Substitutions in a minibinder against a Weissella aminopyrimidine aminohydrolase

The target is aminopyrimidine aminohydrolase from Weissella, possibly a single domain of it, with this sequence: MGDGRMKQTELEQIQTKWLTEIMATPFVQGIRTGDLSQASRDYYVAQDAHYVGHFEALLAQTMQQLPPTLRRRAAVTADEADAHLGLQPSERYHQIDPAPHNLAYLAHLDQTVQLGDPLASMLALLPCTESYGLIAQKLAQAGVAPGGYTDWVAYYVGDAYQSAVTWSGATVAQLLQQSQLATIDYAGIYATSYQHELTFLQMAENQLLNKIFHATIKLSCEVPVRRCLICRL

The starting binder is: SRDEKVLAIFREIGKDPADVERYHEIYLRAKRSGDKSEKRQAKKDAGDAYDDSGASESDRNVALALVFLLALEL

All structures here are models, and every effect on binding is predicted from them rather than measured.

Trial 1 makes K5R, E12D and F68I in the starting binder, and computed binding goes down sharply. In the binder's first helix, K5 lies against target L219 and forms a salt bridge with E222, while E12 only grazes target K211. F68, in the fourth helix, spans target I96, D97, A99, L209 and I212. Isoleucine may be too small to replace that ring, but the variant has no reliable bound model and no single substitution can be blamed.

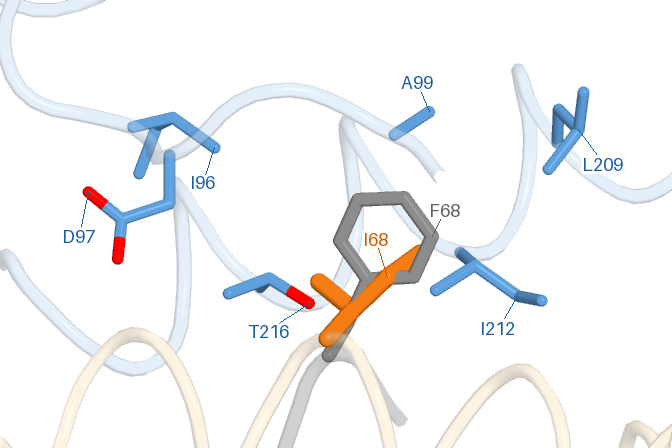
F68I near target I96, D97, A99, L209 and I212, with the old side chain in gray, the new one in orange and target residues in blue. These views use one predicted model apiece and draw its polar contacts as dashes; only those that persist from model to model count as bonds in the text.

Trial 2 combines K5Y, N61S and L64Y. Computed binding goes down a long way. In the fourth helix, binder N61 rests on target L208, and L64 sits among target P100, L208, L209 and I212. A bulky, polar-tipped tyrosine could crowd this hydrophobic patch, though the uncertain placement of the variant leaves that a guess.

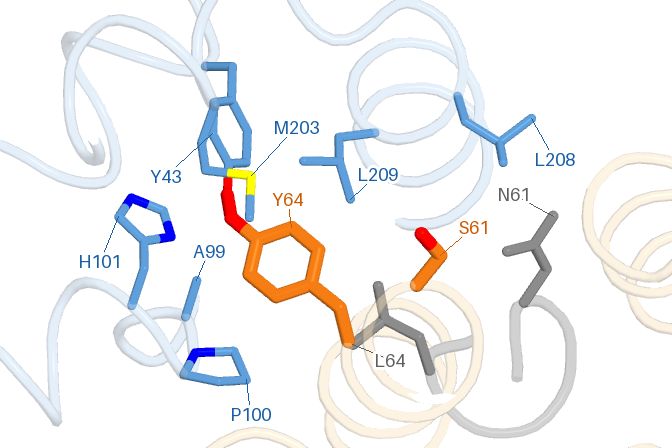
L64Y and N61S, with target residues including P100, L208 and L209.

Trial 3 makes K5E alone, and computed binding goes down. The glutamate still touches target L219, but the salt bridge with target E222 gives way to two negative charges close together. Their repulsion is the likely cost. Elsewhere, binder F68 loses contact with target L209.

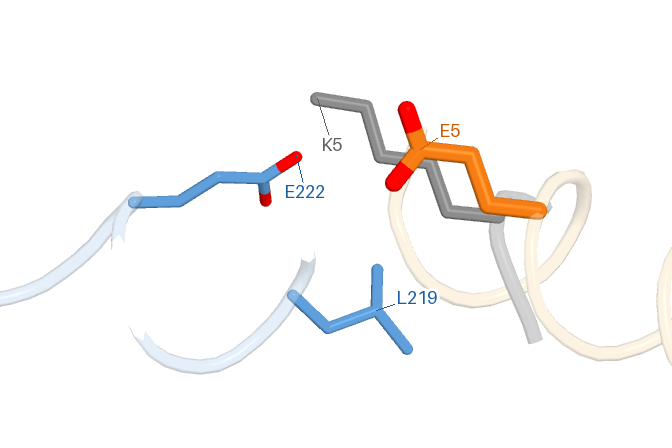
K5E beside target L219 and E222.

In trial 4, N61Q, L64Y and F68L together send computed binding far down. These fourth-helix positions cover target L208, L209, I212 and the loop from I96 to P100. Enlarging binder residue 64 while shrinking 68 may spoil the fit, but no dependable complex emerges to show it.

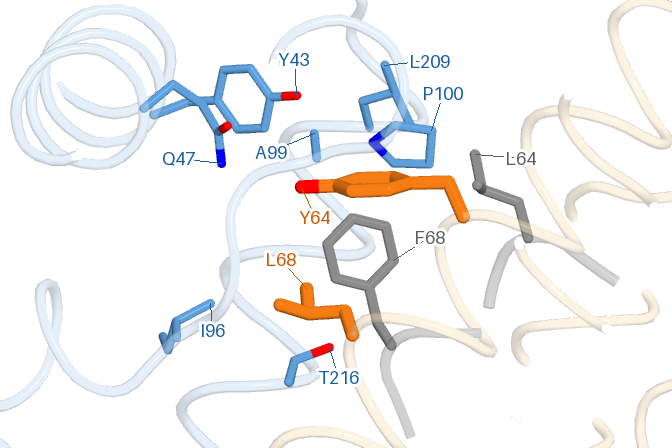
F68L and L64Y, with target residues including I96, A99, P100 and L209.

Trial 5 brings in K5R, V6A and A65I, and computed binding again goes down steeply, with no clear bound position. Arginine keeps the charge that binder K5 offers target E222, and binder V6 only brushes target L219. Binder A65 lies directly against target I212, where isoleucine may not have room. The three effects cannot be separated.

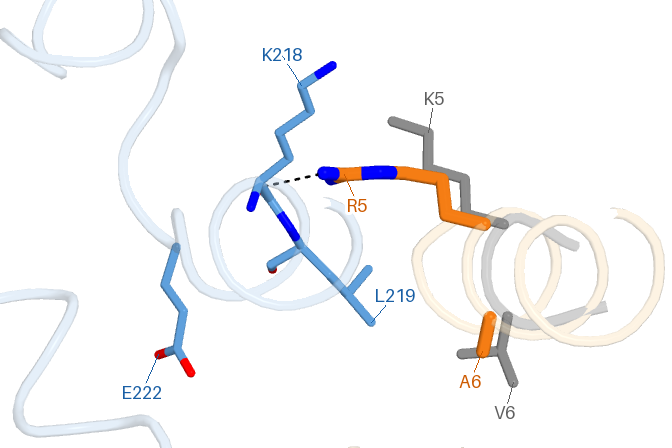
K5R and V6A near target K218, L219 and E222.

Trial 6 makes K43R, in the binder's third helix. Computed binding goes down by a wide margin. The lysine forms a salt bridge with D97 in the target's loop, and the arginine keeps that bridge while also packing against D97. The contacts do not explain the loss.

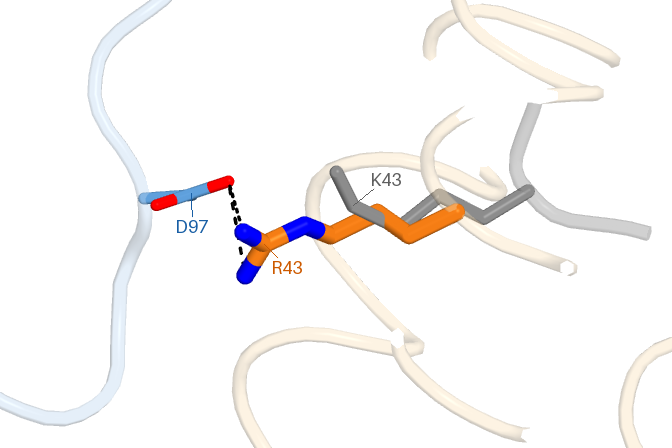
K43R beside target D97.

With L72N in trial 7, computed binding goes down heavily. Binder L72, near the end of the fourth helix, lies against target T216 and L219, whereas the asparagine variant cannot be placed with confidence. A shorter, polar side chain probably makes a poor substitute on this largely nonpolar stretch of helix.

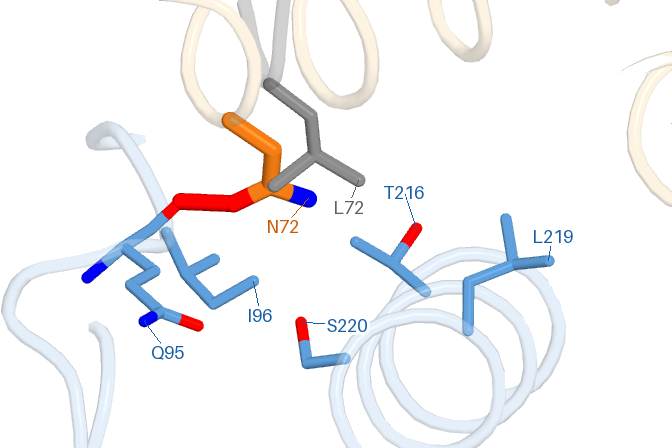
L72N, with target residues including T216, L219 and S220.

Trial 8 joins K5E, N61R and L66F, and computed binding goes far down, leaving the binding mode uncertain. K5E already carries a cost on its own, probably from facing target E222. Binder N61 touches target L208, and L66 has no lasting contact with the target. What either of those substitutions adds is unresolved.

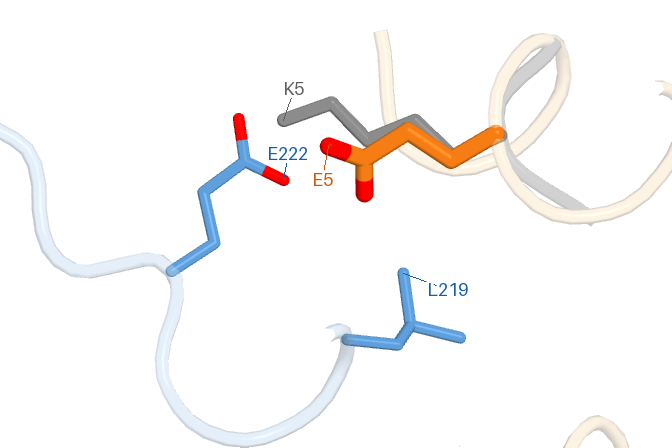
K5E near target L219 and E222, with the variant overlaid on the earlier design's pose.

Trial 9 makes L64V alone. Computed binding goes down sharply. The leucine reaches target P100, L208, L209 and I212, and the valine variant yields no trustworthy complex. Valine is also hydrophobic, but it is shorter and less suited to a helix. Alongside the tyrosine variants, this suggests that binder position 64 needs leucine's particular size and shape.

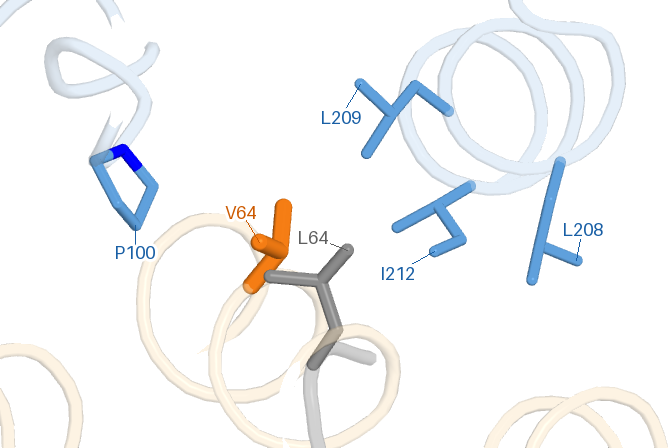
L64V among target P100, L208, L209 and I212.

In trial 10, L72V also takes computed binding a long way down. No firm bound model replaces the leucine's contacts with target T216 and L219. Since both polar asparagine and nonpolar valine fare badly at binder position 72, hydrophobicity alone seems insufficient, and reach and shape probably matter too.

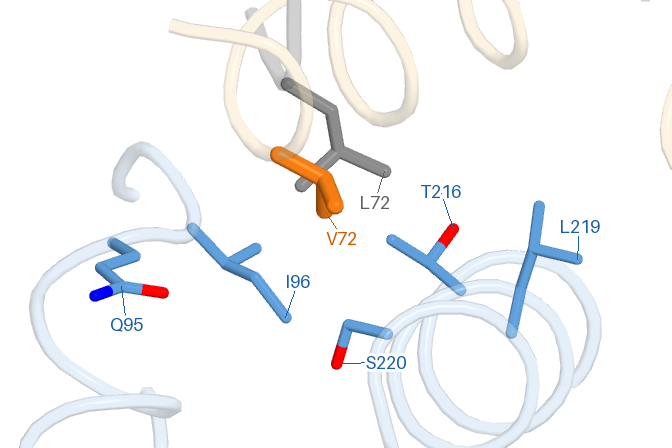
L72V, with target residues including T216, L219 and S220.

Trial 11 combines K5L, V6A and A71S, and computed binding goes down greatly. Leucine cannot form binder K5's salt bridge with target E222, alanine shortens a side chain at the edge of target L219, and serine adds a hydroxyl where binder A71 meets target D97. With the complex poorly defined, the cause stays open.

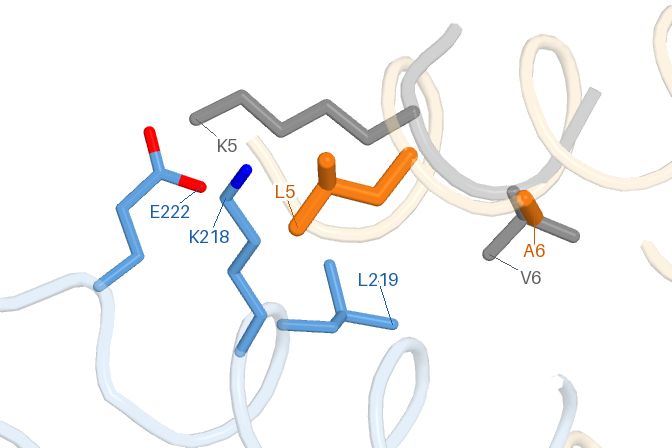
K5L and V6A near target K218, L219 and E222, with the variant overlaid on the earlier design's pose.

Trial 12 makes L69F, in the fourth helix, and computed binding goes up. The leucine only skims target T216 and L219, while phenylalanine settles against both and against A215. The larger ring appears to fill space left open along the target helix. Binder V6 now packs against target L219 as K5 loses that contact, binder E12 gains a salt bridge with target K211, and binder L72 reaches target S220. L69F is carried forward into the running best.

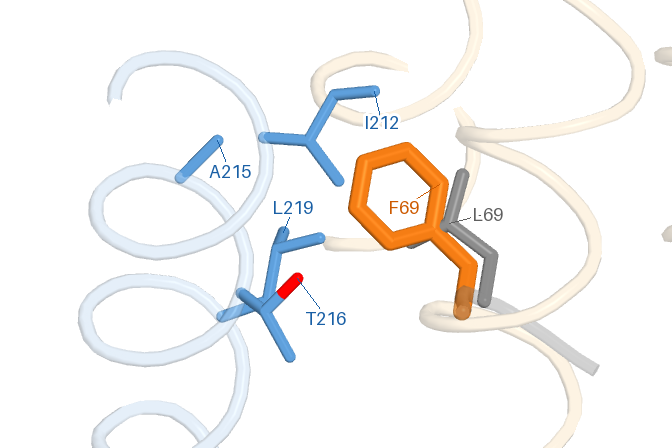
L69F beside target I212, A215, T216 and L219.

Trial 13 adds N61R to the running best, and computed binding stays about level. Arginine rests on target L208 just as asparagine does, with no new charge partner. Binder I13 picks up contact with target I212, while binder E12 loses its packing against target K211. Position 61 seems to tolerate a long side chain without profiting from it, and the substitution is not kept.

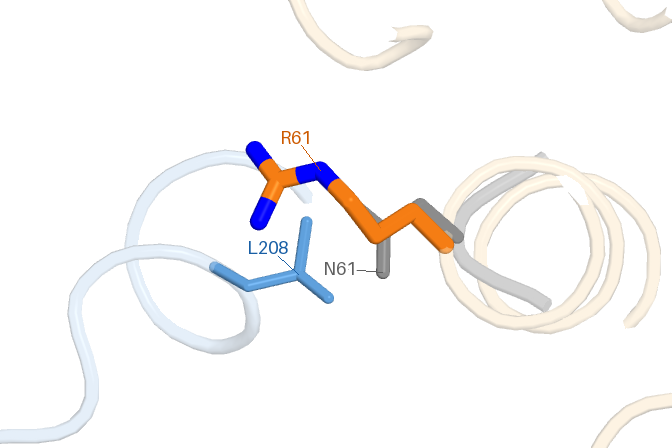
N61R beside target L208.

Trial 14 makes E12H, F69Y and L72Y in the running best. Computed binding goes down steeply, and the binder's placement becomes unreliable. Histidine removes the negative charge that pairs with target K211. The tyrosines add hydroxyls where binder F69 and L72 cover target A215, T216, L219 and S220, along with extra bulk at 72. Any of these could be responsible.

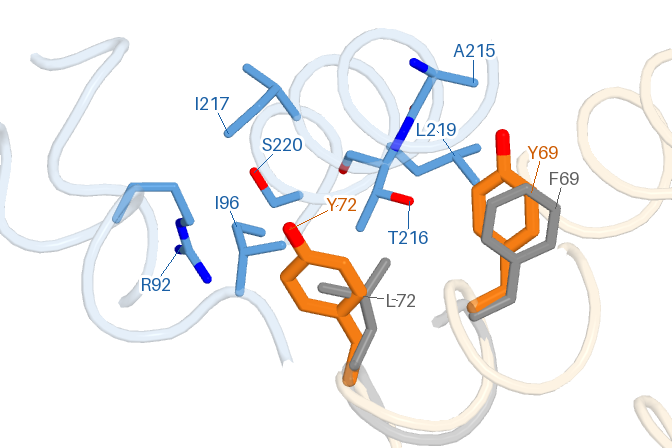
L72Y and F69Y, with target residues including A215, T216, L219 and S220, and the variant overlaid on the earlier design's pose.

Trial 15 makes K5Y, E12D and E73M in the running best, and computed binding goes up. Binder Y5 gives up the lysine's salt bridge with target E222 and lies across target A215, K218 and L219. Binder D12 preserves the packing and salt bridge with target K211, and position 73 has no stable target contact before or after. Binder F68 gains target P98 and loses A99, binder I9 loses target L219, and binder L64 loses target L208.

The tyrosine's broader packing is a plausible source of the gain, but no variant isolates it. K5Y and E12D both appear in earlier combinations that fare badly, so a poor combination need not rule out each of its members. All three substitutions are kept.

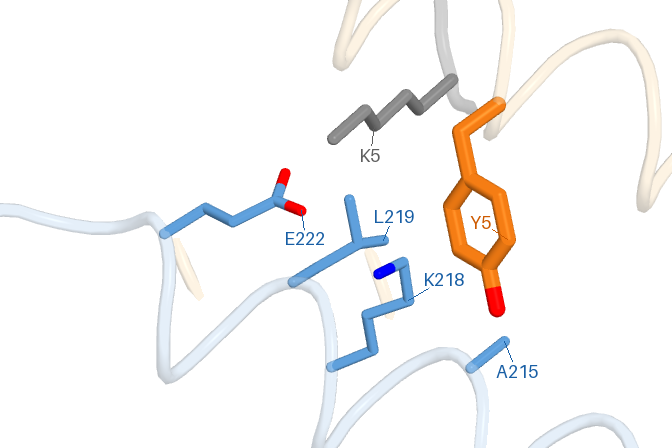
K5Y beside target A215, K218, L219 and E222.

The best design overall carries K5Y, E12D, L69F and E73M. Its computed binding is far above that of the starting binder, and its interface is modeled with confidence. Its sequence is: SRDEYVLAIFRDIGKDPADVERYHEIYLRAKRSGDKSEKRQAKKDAGDAYDDSGASESDRNVALALVFFLALML

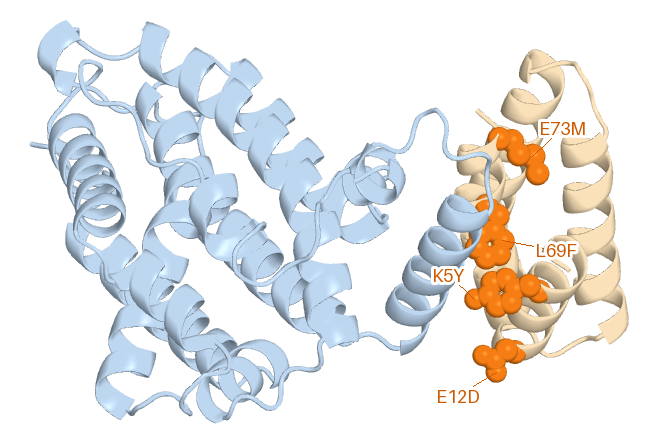
The whole final complex, with the target in pale blue, the binder in pale orange and the side chains that differ from the start as orange spheres.

The predictions favor a binder that covers the target helix from L208 to S220, and the neighboring I96 to P100 loop, with closely fitted nonpolar side chains. The binder's fourth helix carries much of this, with L64 on target P100 and I212, A65 on I212, F68 on the loop and I212, F69 on A215, T216 and L219, and L72 on T216, L219 and S220. Single substitutions support leucine at 64 and 72 and phenylalanine at 69. The case for alanine at 65 and phenylalanine at 68 rests on their contacts and on combined substitutions.

Around that core, the models favor binder Y5, V6 and I9 over the target's A215 to L219 stretch, an acidic residue at 12 facing target K211, and lysine at 43 facing target D97. Binder R2 hydrogen-bonds to the backbone of target L219, I13 meets target L208 and K211, and Y50 covers target P100. Position 61 accepts asparagine or arginine against target L208. The predictions argue against glutamate at binder position 5 next to target E222, arginine at 43, and shortening either leucine at 64 or 72.